# Editing a minibinder against a cyclophilin-like domain

The starting design is a 69-residue minibinder that lays its strands against a cyclophilin-like domain-containing protein from Pseudomonadota.

Target sequence, possibly a single domain of the protein: MKILFSFADQSFTATMDDTPSSRDLWDMLPLDLTAQDFSTNEKIATLPRKLSEEGAGPFTNPQPGDLCTYTPWGNLALFHAPYSYSPDLIRLGRLDGGVDPLRVRGTYPLHVSRLP

Starting binder sequence: RNYTREEQLRIVKELVKAGYLERDEDGTYRKASPAVRLEEDDENVTVGVMIDGKILEVFVPKSVKFNVQ

Backbone model:
């Protein structure tokens, strides 16, 4: 499963893990969201509802480029710098390219769609 | 928003008073509400609070002890 993130004149893709949480996101696409900065290491975009947590468990090796959901707030979390594991995060997949598009600070409209 | 150290401590104390944070017996802060998110880097702890669909962010130096779990 691959998804496309589109905003302004930029786009980037992510490869999704095959999990109930990732499938739940896939099944609600396409989405028009708003991406904003949080902290120094991520962009967040609020989802219209929380994703399934079925079968979710701890993950290892958190890295820049991870795509997660933060369950208490119900948002996508797109990390562009080092971050620490939290039991409130479920990793959904990874960006296919570099993280530079995410590092431009600001609030952007964000379109999320399936890649054929 | 850039806050002074004094303003940062005042905000943290107000968050405790409002029930968003809790201060342990040893002086360490921790979240006390699901509306709170804590994140850290080498220099700071970010305290995020979701209020009415908006996020308040405060960066607090790591000299102030947080349990970020």

The binder's third, fourth and fifth strands cover target F38, S39 and W73. Binder R37 lies against target F38, Y70 and W73 and forms a salt bridge with target E42, while binder K31 pairs with target D88.

All structures and outcomes here reflect a computational model's view of the interface, not laboratory measurement. Each mutant is made from, and compared with, the incumbent, the best design so far. Edits always name binder residues.

## I55V

Binder I55, in the fifth strand, rests against target F38 and W73. Here I55V is predicted to keep binding steady. Valine reaches both rings, suggesting that the extra methyl group is dispensable, although binder E39 loses its hydrogen bond to target N41. The edit is not kept.

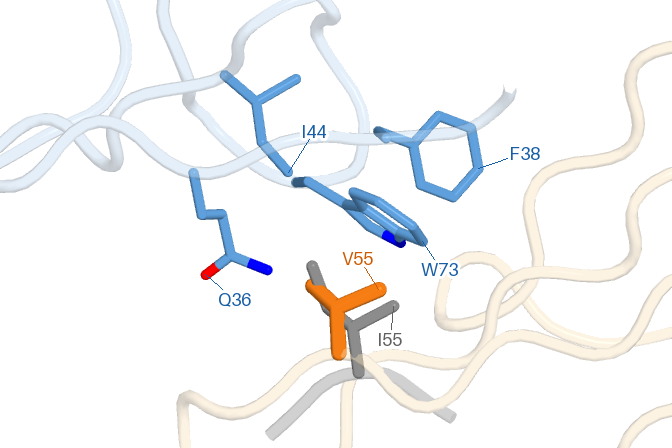
I55V beside target F38 and W73, with the old side chain in gray, the new one in orange and target residues in blue. Throughout, dashed lines are the polar contacts of just the one model drawn; the discussion ignores those that don't recur across predictions.

## A35V, R37F and G48Y

Loop residue A35 makes a backbone hydrogen bond to target W73, R37 pairs with target E42 among the aromatic rings, and fourth-strand G48 grazes target F38 and W73. Following these edits, the binder is expected to bind more weakly, and they are dropped. The model cannot place it reliably. Lost charge or added bulk could be responsible, but the edits cannot be separated.

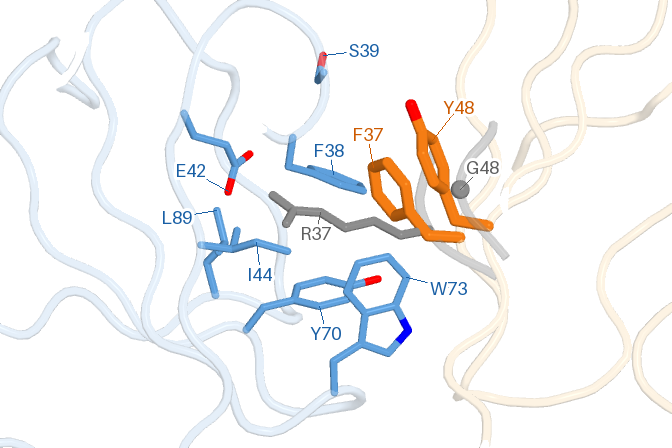
R37F and G48Y with target F38, E42, Y70 and W73.

## P34M

Binder P34 sits in a loop at the fringe of target P72 and W73. The modelled complex bearing P34M is likely no different in strength from the incumbent's. Methionine settles against target P72, a contact that apparently adds little, and proline stays.

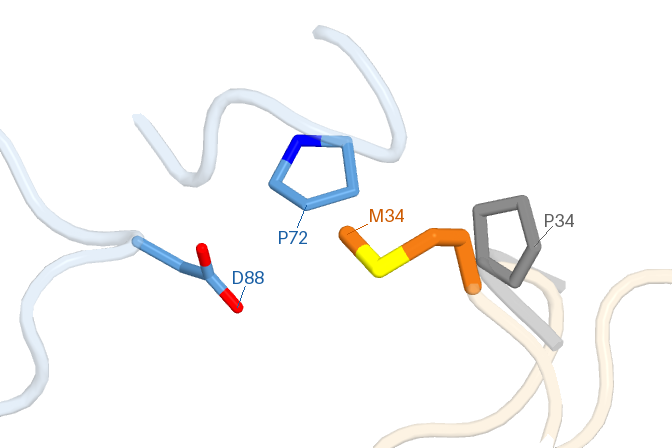
P34M near target P72 and D88.

## R37L, G48A and F59M

R37 supplies the salt bridge to target E42, G48 lies just within reach of target F38 and W73, and fifth-strand F59 leans on target S39. Predicted binding with these edits worsens, so the incumbent stands. No dependable pose emerges. Leucine cannot form a salt bridge, which may matter, though either other edit could contribute.

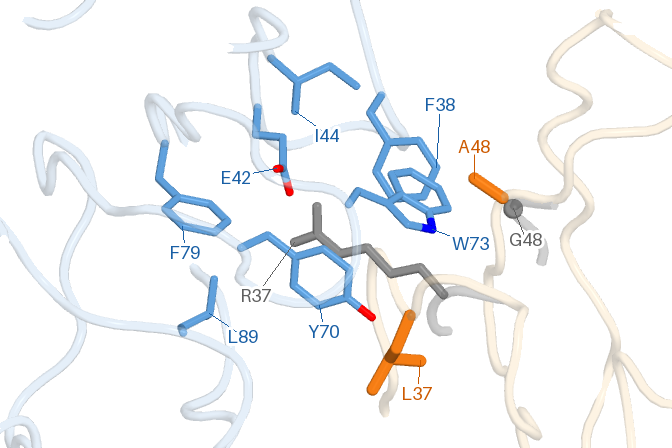
R37L and G48A, laid onto the earlier design's pose, with target F38, E42, Y70 and W73.

## G48L

Binder G48 has no side chain and only brushes target F38 and W73. With G48L installed, the binder is predicted to be far inferior, and glycine stays. Its placement is uncertain, but a plausible inference is that glycine leaves room for the target's rings to approach the strand, and leucine fills that room.

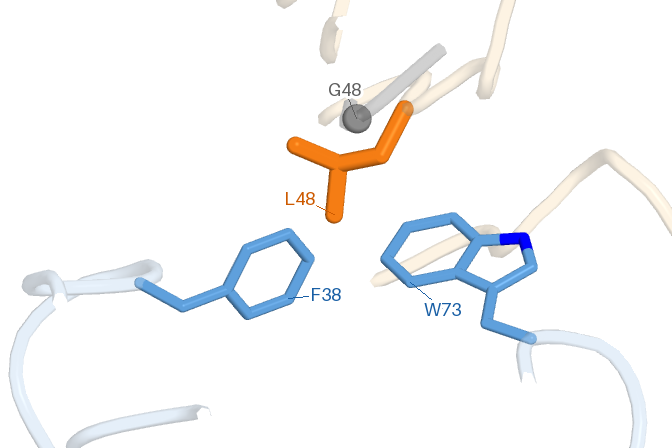
G48L with target F38 and W73.

## R37K

R37, in the third strand, runs along target F38, Y70 and W73 to reach E42. Here R37K raises predicted binding, and the mutant becomes the incumbent. Lysine keeps the same partners. Elsewhere, binder K31 and the backbone of binder V36 gain hydrogen bonds to target Y70, and binder E39 packs against target N41. The smaller charged tip may let the surrounding residues seat more closely.

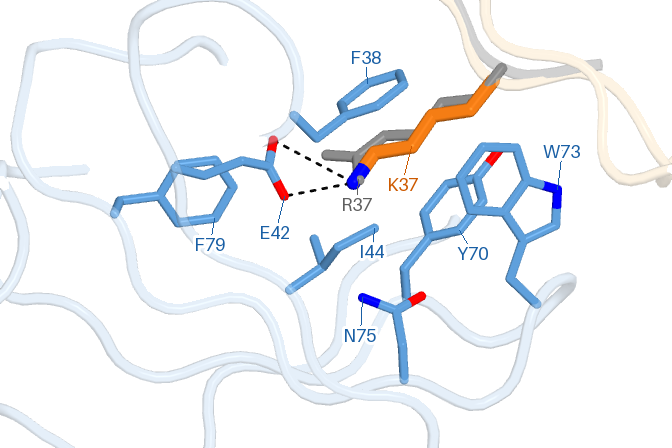
R37K among target F38, E42, Y70 and W73.

## K37Q, E57I and F59T

K37 pairs with target E42, fifth-strand E57 touches target F38 and hydrogen-bonds to the backbone of target S39, and F59 also contacts that serine. Following these edits, the binder is predicted to bind more weakly, and none is kept.

Q37 retains the aromatic packing without the salt bridge, I57 retains target F38 without the hydrogen bond, and T59 makes no lasting contact. Binder K31 and T46 lose hydrogen bonds to target Y70 and S39, respectively, and binder I55 leaves target F38. The lost polar contacts probably matter, but no single edit can be blamed.

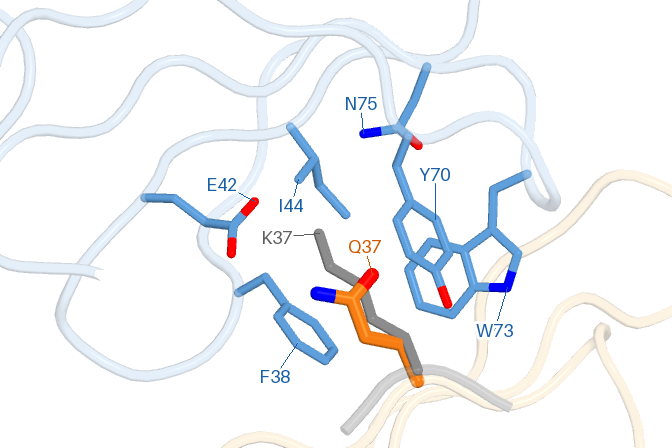
K37Q with target F38, E42, Y70 and W73.

## E57Q

Binder E57 rests on target F38 and bonds to the backbone of target S39. The modelled complex bearing E57Q is likely tighter than the incumbent's, and the edit is carried forward. Glutamine preserves both contacts and adds a hydrogen bond to the backbone of target D37. Unlike a carboxylate, its amide can donate as well as accept hydrogen bonds, which probably suits this exposed backbone.

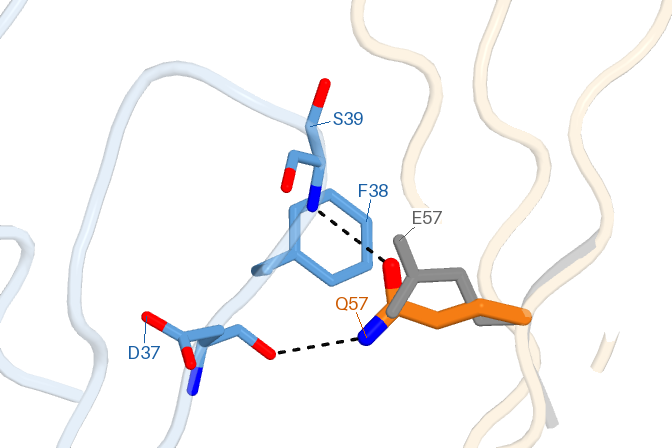
E57Q alongside target D37, F38 and S39.

## K37E

Binder K37 lies against the target's aromatic cluster with its charge next to target E42. Predicted binding with K37E worsens sharply, and lysine stays. The model finds no reliable arrangement, so the reason is inferred: reversing the charge would turn attraction to target E42 into repulsion.

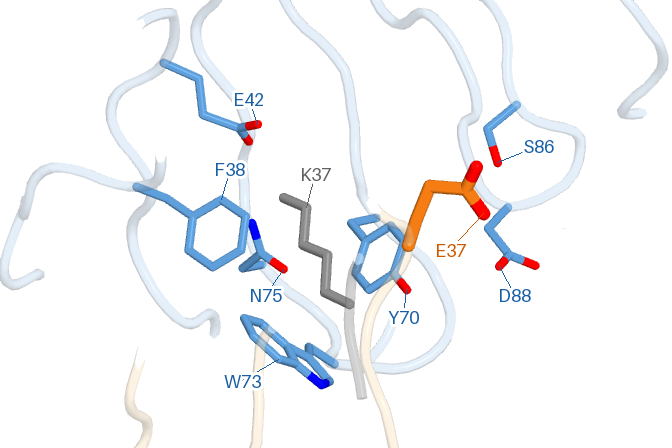
K37E, laid onto the earlier design's pose, with target F38, E42, Y70 and W73.

## P34K

In the incumbent, P34 makes a backbone hydrogen bond to target W73. With P34K installed, the binder is expected to be about equivalent, and the edit is not adopted. The backbone bond persists. Together with P34M, this suggests that the side chain here matters little.

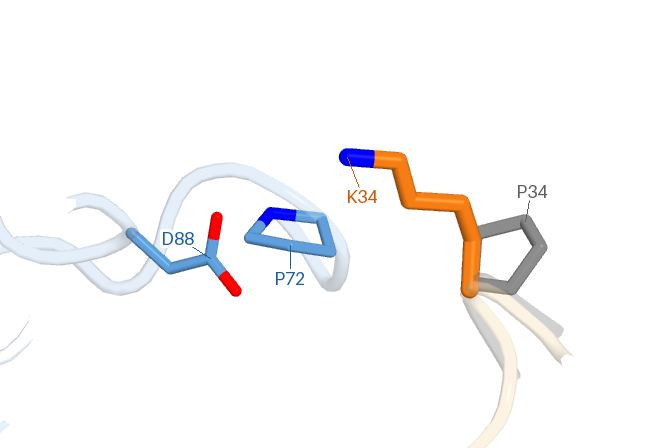
P34K near target P72 and D88.

## V36I, K37L and I55V

Third-strand V36 bonds through its backbone to target Y70, K37 pairs with target E42, and I55 contacts target F38 and W73. Here the edits greatly lower predicted binding and are discarded. The binder's position is unresolved. Since I55V alone was neutral in the starting design, the lost charge is a likelier cause, though K37L is not isolated.

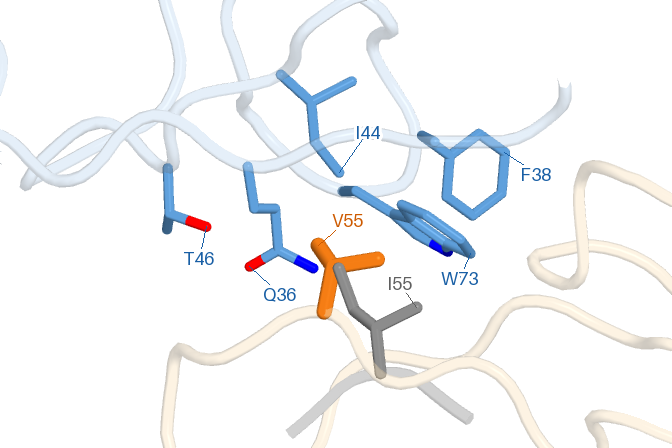
I55V with target Q36, F38, I44 and W73.

## K37R, Q57E and Q69N

K37 meets target E42 and the aromatic cluster, Q57 bonds to the backbone of target D37 and S39, and terminal Q69 skims target Y85, S86 and P87. Following these edits, the binder is predicted to bind much more weakly, and the incumbent stands.

R37 keeps lysine's partners, E57 loses the bond to target D37, and N69 has no stable contact. This mutant is the starting design plus Q69N, so undoing both earlier gains plausibly explains the drop, with Q69N's share unknown.

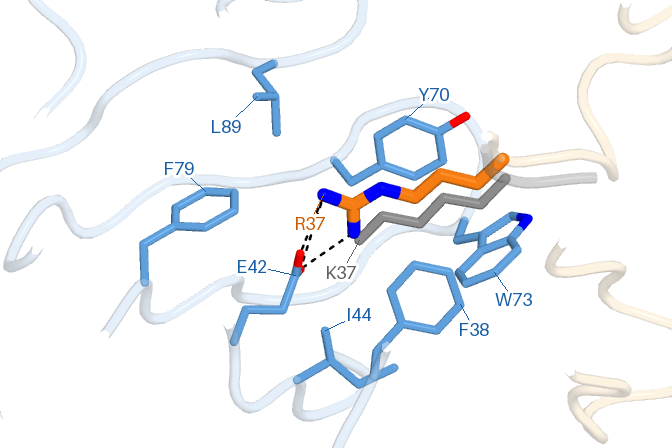
K37R with target F38, E42, Y70 and W73.

## K37M, Q57T and F59Y

K37 forms the salt bridge with target E42, Q57 holds the backbone of target D37 and S39, and F59 rests on target S39. The modelled complex bearing these edits is likely far looser than the incumbent's, and they are dropped. There is no trustworthy pose to inspect. Methionine lacks the charge and threonine may be too short for glutamine's bonds, so either could contribute, as could F59Y.

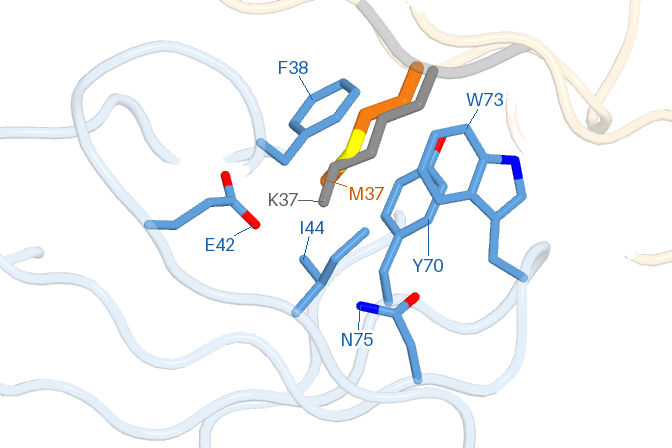
K37M with target F38, E42, Y70 and W73.

## E39M

Binder E39, in the third strand, touches target S39 and N41 and hydrogen-bonds to the latter, but sits near the like charge of target E42. Predicted binding with E39M improves, and the mutant becomes the incumbent. Methionine gives up the hydrogen bond, keeps the packing and extends it to target F38 and F79. Relief of repulsion and added nonpolar contact probably outweigh the lost bond.

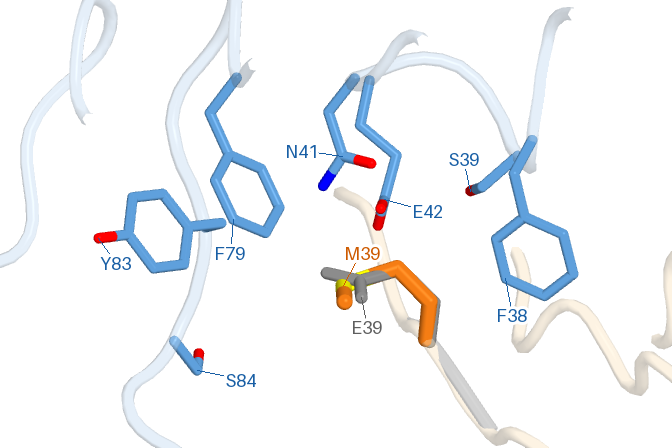
E39M among target F38, S39, N41, E42 and F79.

## V36M, V49I and D52E

V36 makes a backbone hydrogen bond to target Y70, fourth-strand V49 scarcely reaches target W73, and loop residue D52 has no persistent target contact. With these edits installed, the binder is predicted to be superior, and all are carried forward. The new residues behave like the old ones at the interface, while binder P34 loses its backbone bond to target W73. The contacts do not explain the gain, and no edit can be credited alone.

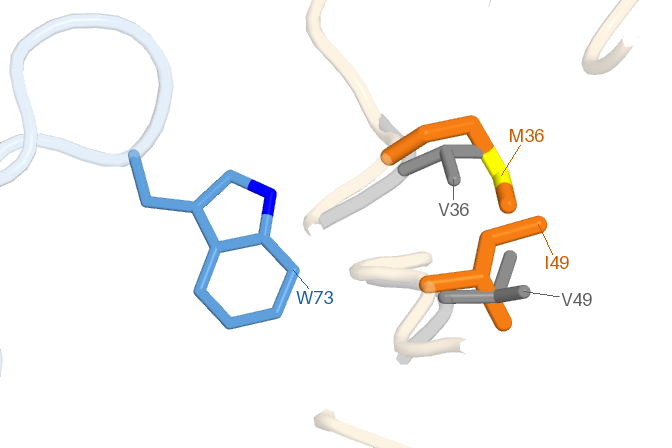
V36M and V49I with target W73.

## A35S

Binder A35 bonds through its backbone to target W73. Here A35S keeps predicted binding steady, and alanine stays. Serine makes the same bond, and its hydroxyl appears to add nothing.

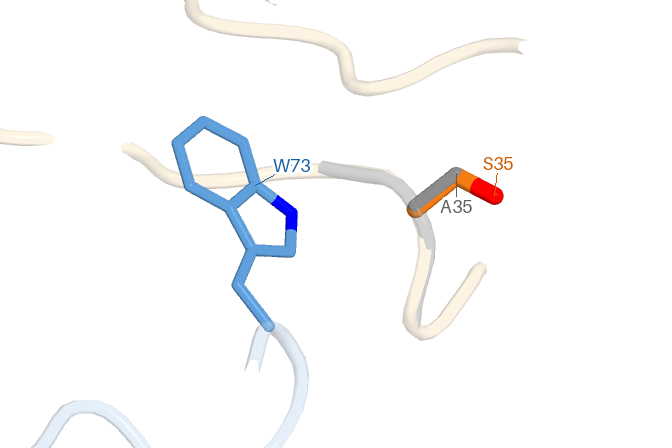
A35S beside target W73.

## E43K

Binder E43 lies in a loop with no consistent target contact. Following E43K, the binder is expected to bind about as strongly as before, and the edit is not kept. Lysine also stays clear of the target, which probably explains why this charge reversal is tolerated.

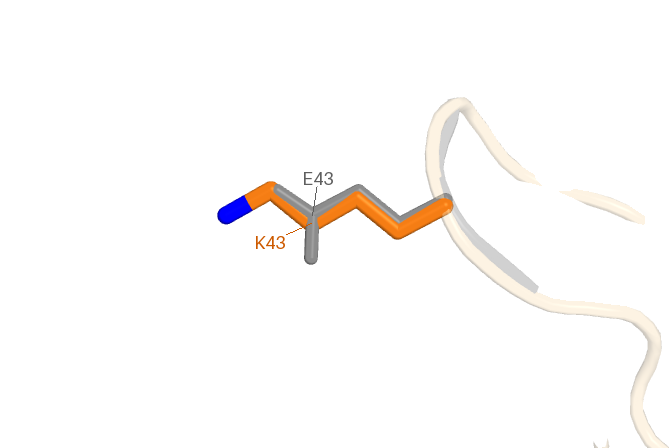
E43K, with no target residue close enough to be drawn.

## The design with V36M, R37K, E39M, V49I, D52E and E57Q

The overall best design is: RNYTREEQLRIVKELVKAGYLERDEDGTYRKASPAMKLMEDDENVTVGIMIEGKILQVFVPKSVKFNVQ

It is predicted to bind far better than the starting design, and its interface is modelled with confidence. It also shows a hydrogen bond from binder E40 to target S84, and packing of binder F59 against target T40.

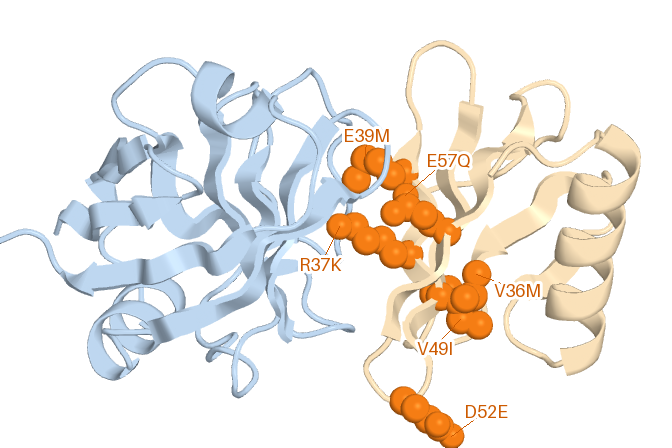
The whole final complex, with the target in pale blue, the binder in pale orange and side chains that differ from the start as orange spheres.

The predictions favor a binder that covers target F38, Y70 and W73 while complementing the charge of target E42. Binder position 37 does both and wants a positive side chain, with lysine preferred to arginine. Position 39 favors nonpolar methionine over glutamate, and position 57 favors glutamine, whose amide engages the target backbone. Binder T46, M50, I55 and F59 supply surrounding packing, supported by polar contacts from binder K31, E40 and D41 and the backbone at positions 35 and 36.

The predictions argue against acidic residues near target E42 and against bulk at binder position 48, where glycine fares best. Every mutant with a neutral residue at binder position 37 also loses ground, though always alongside other edits. Binder positions 34, 35, 43 and 55 tolerate the single edits tried, with no predicted gain.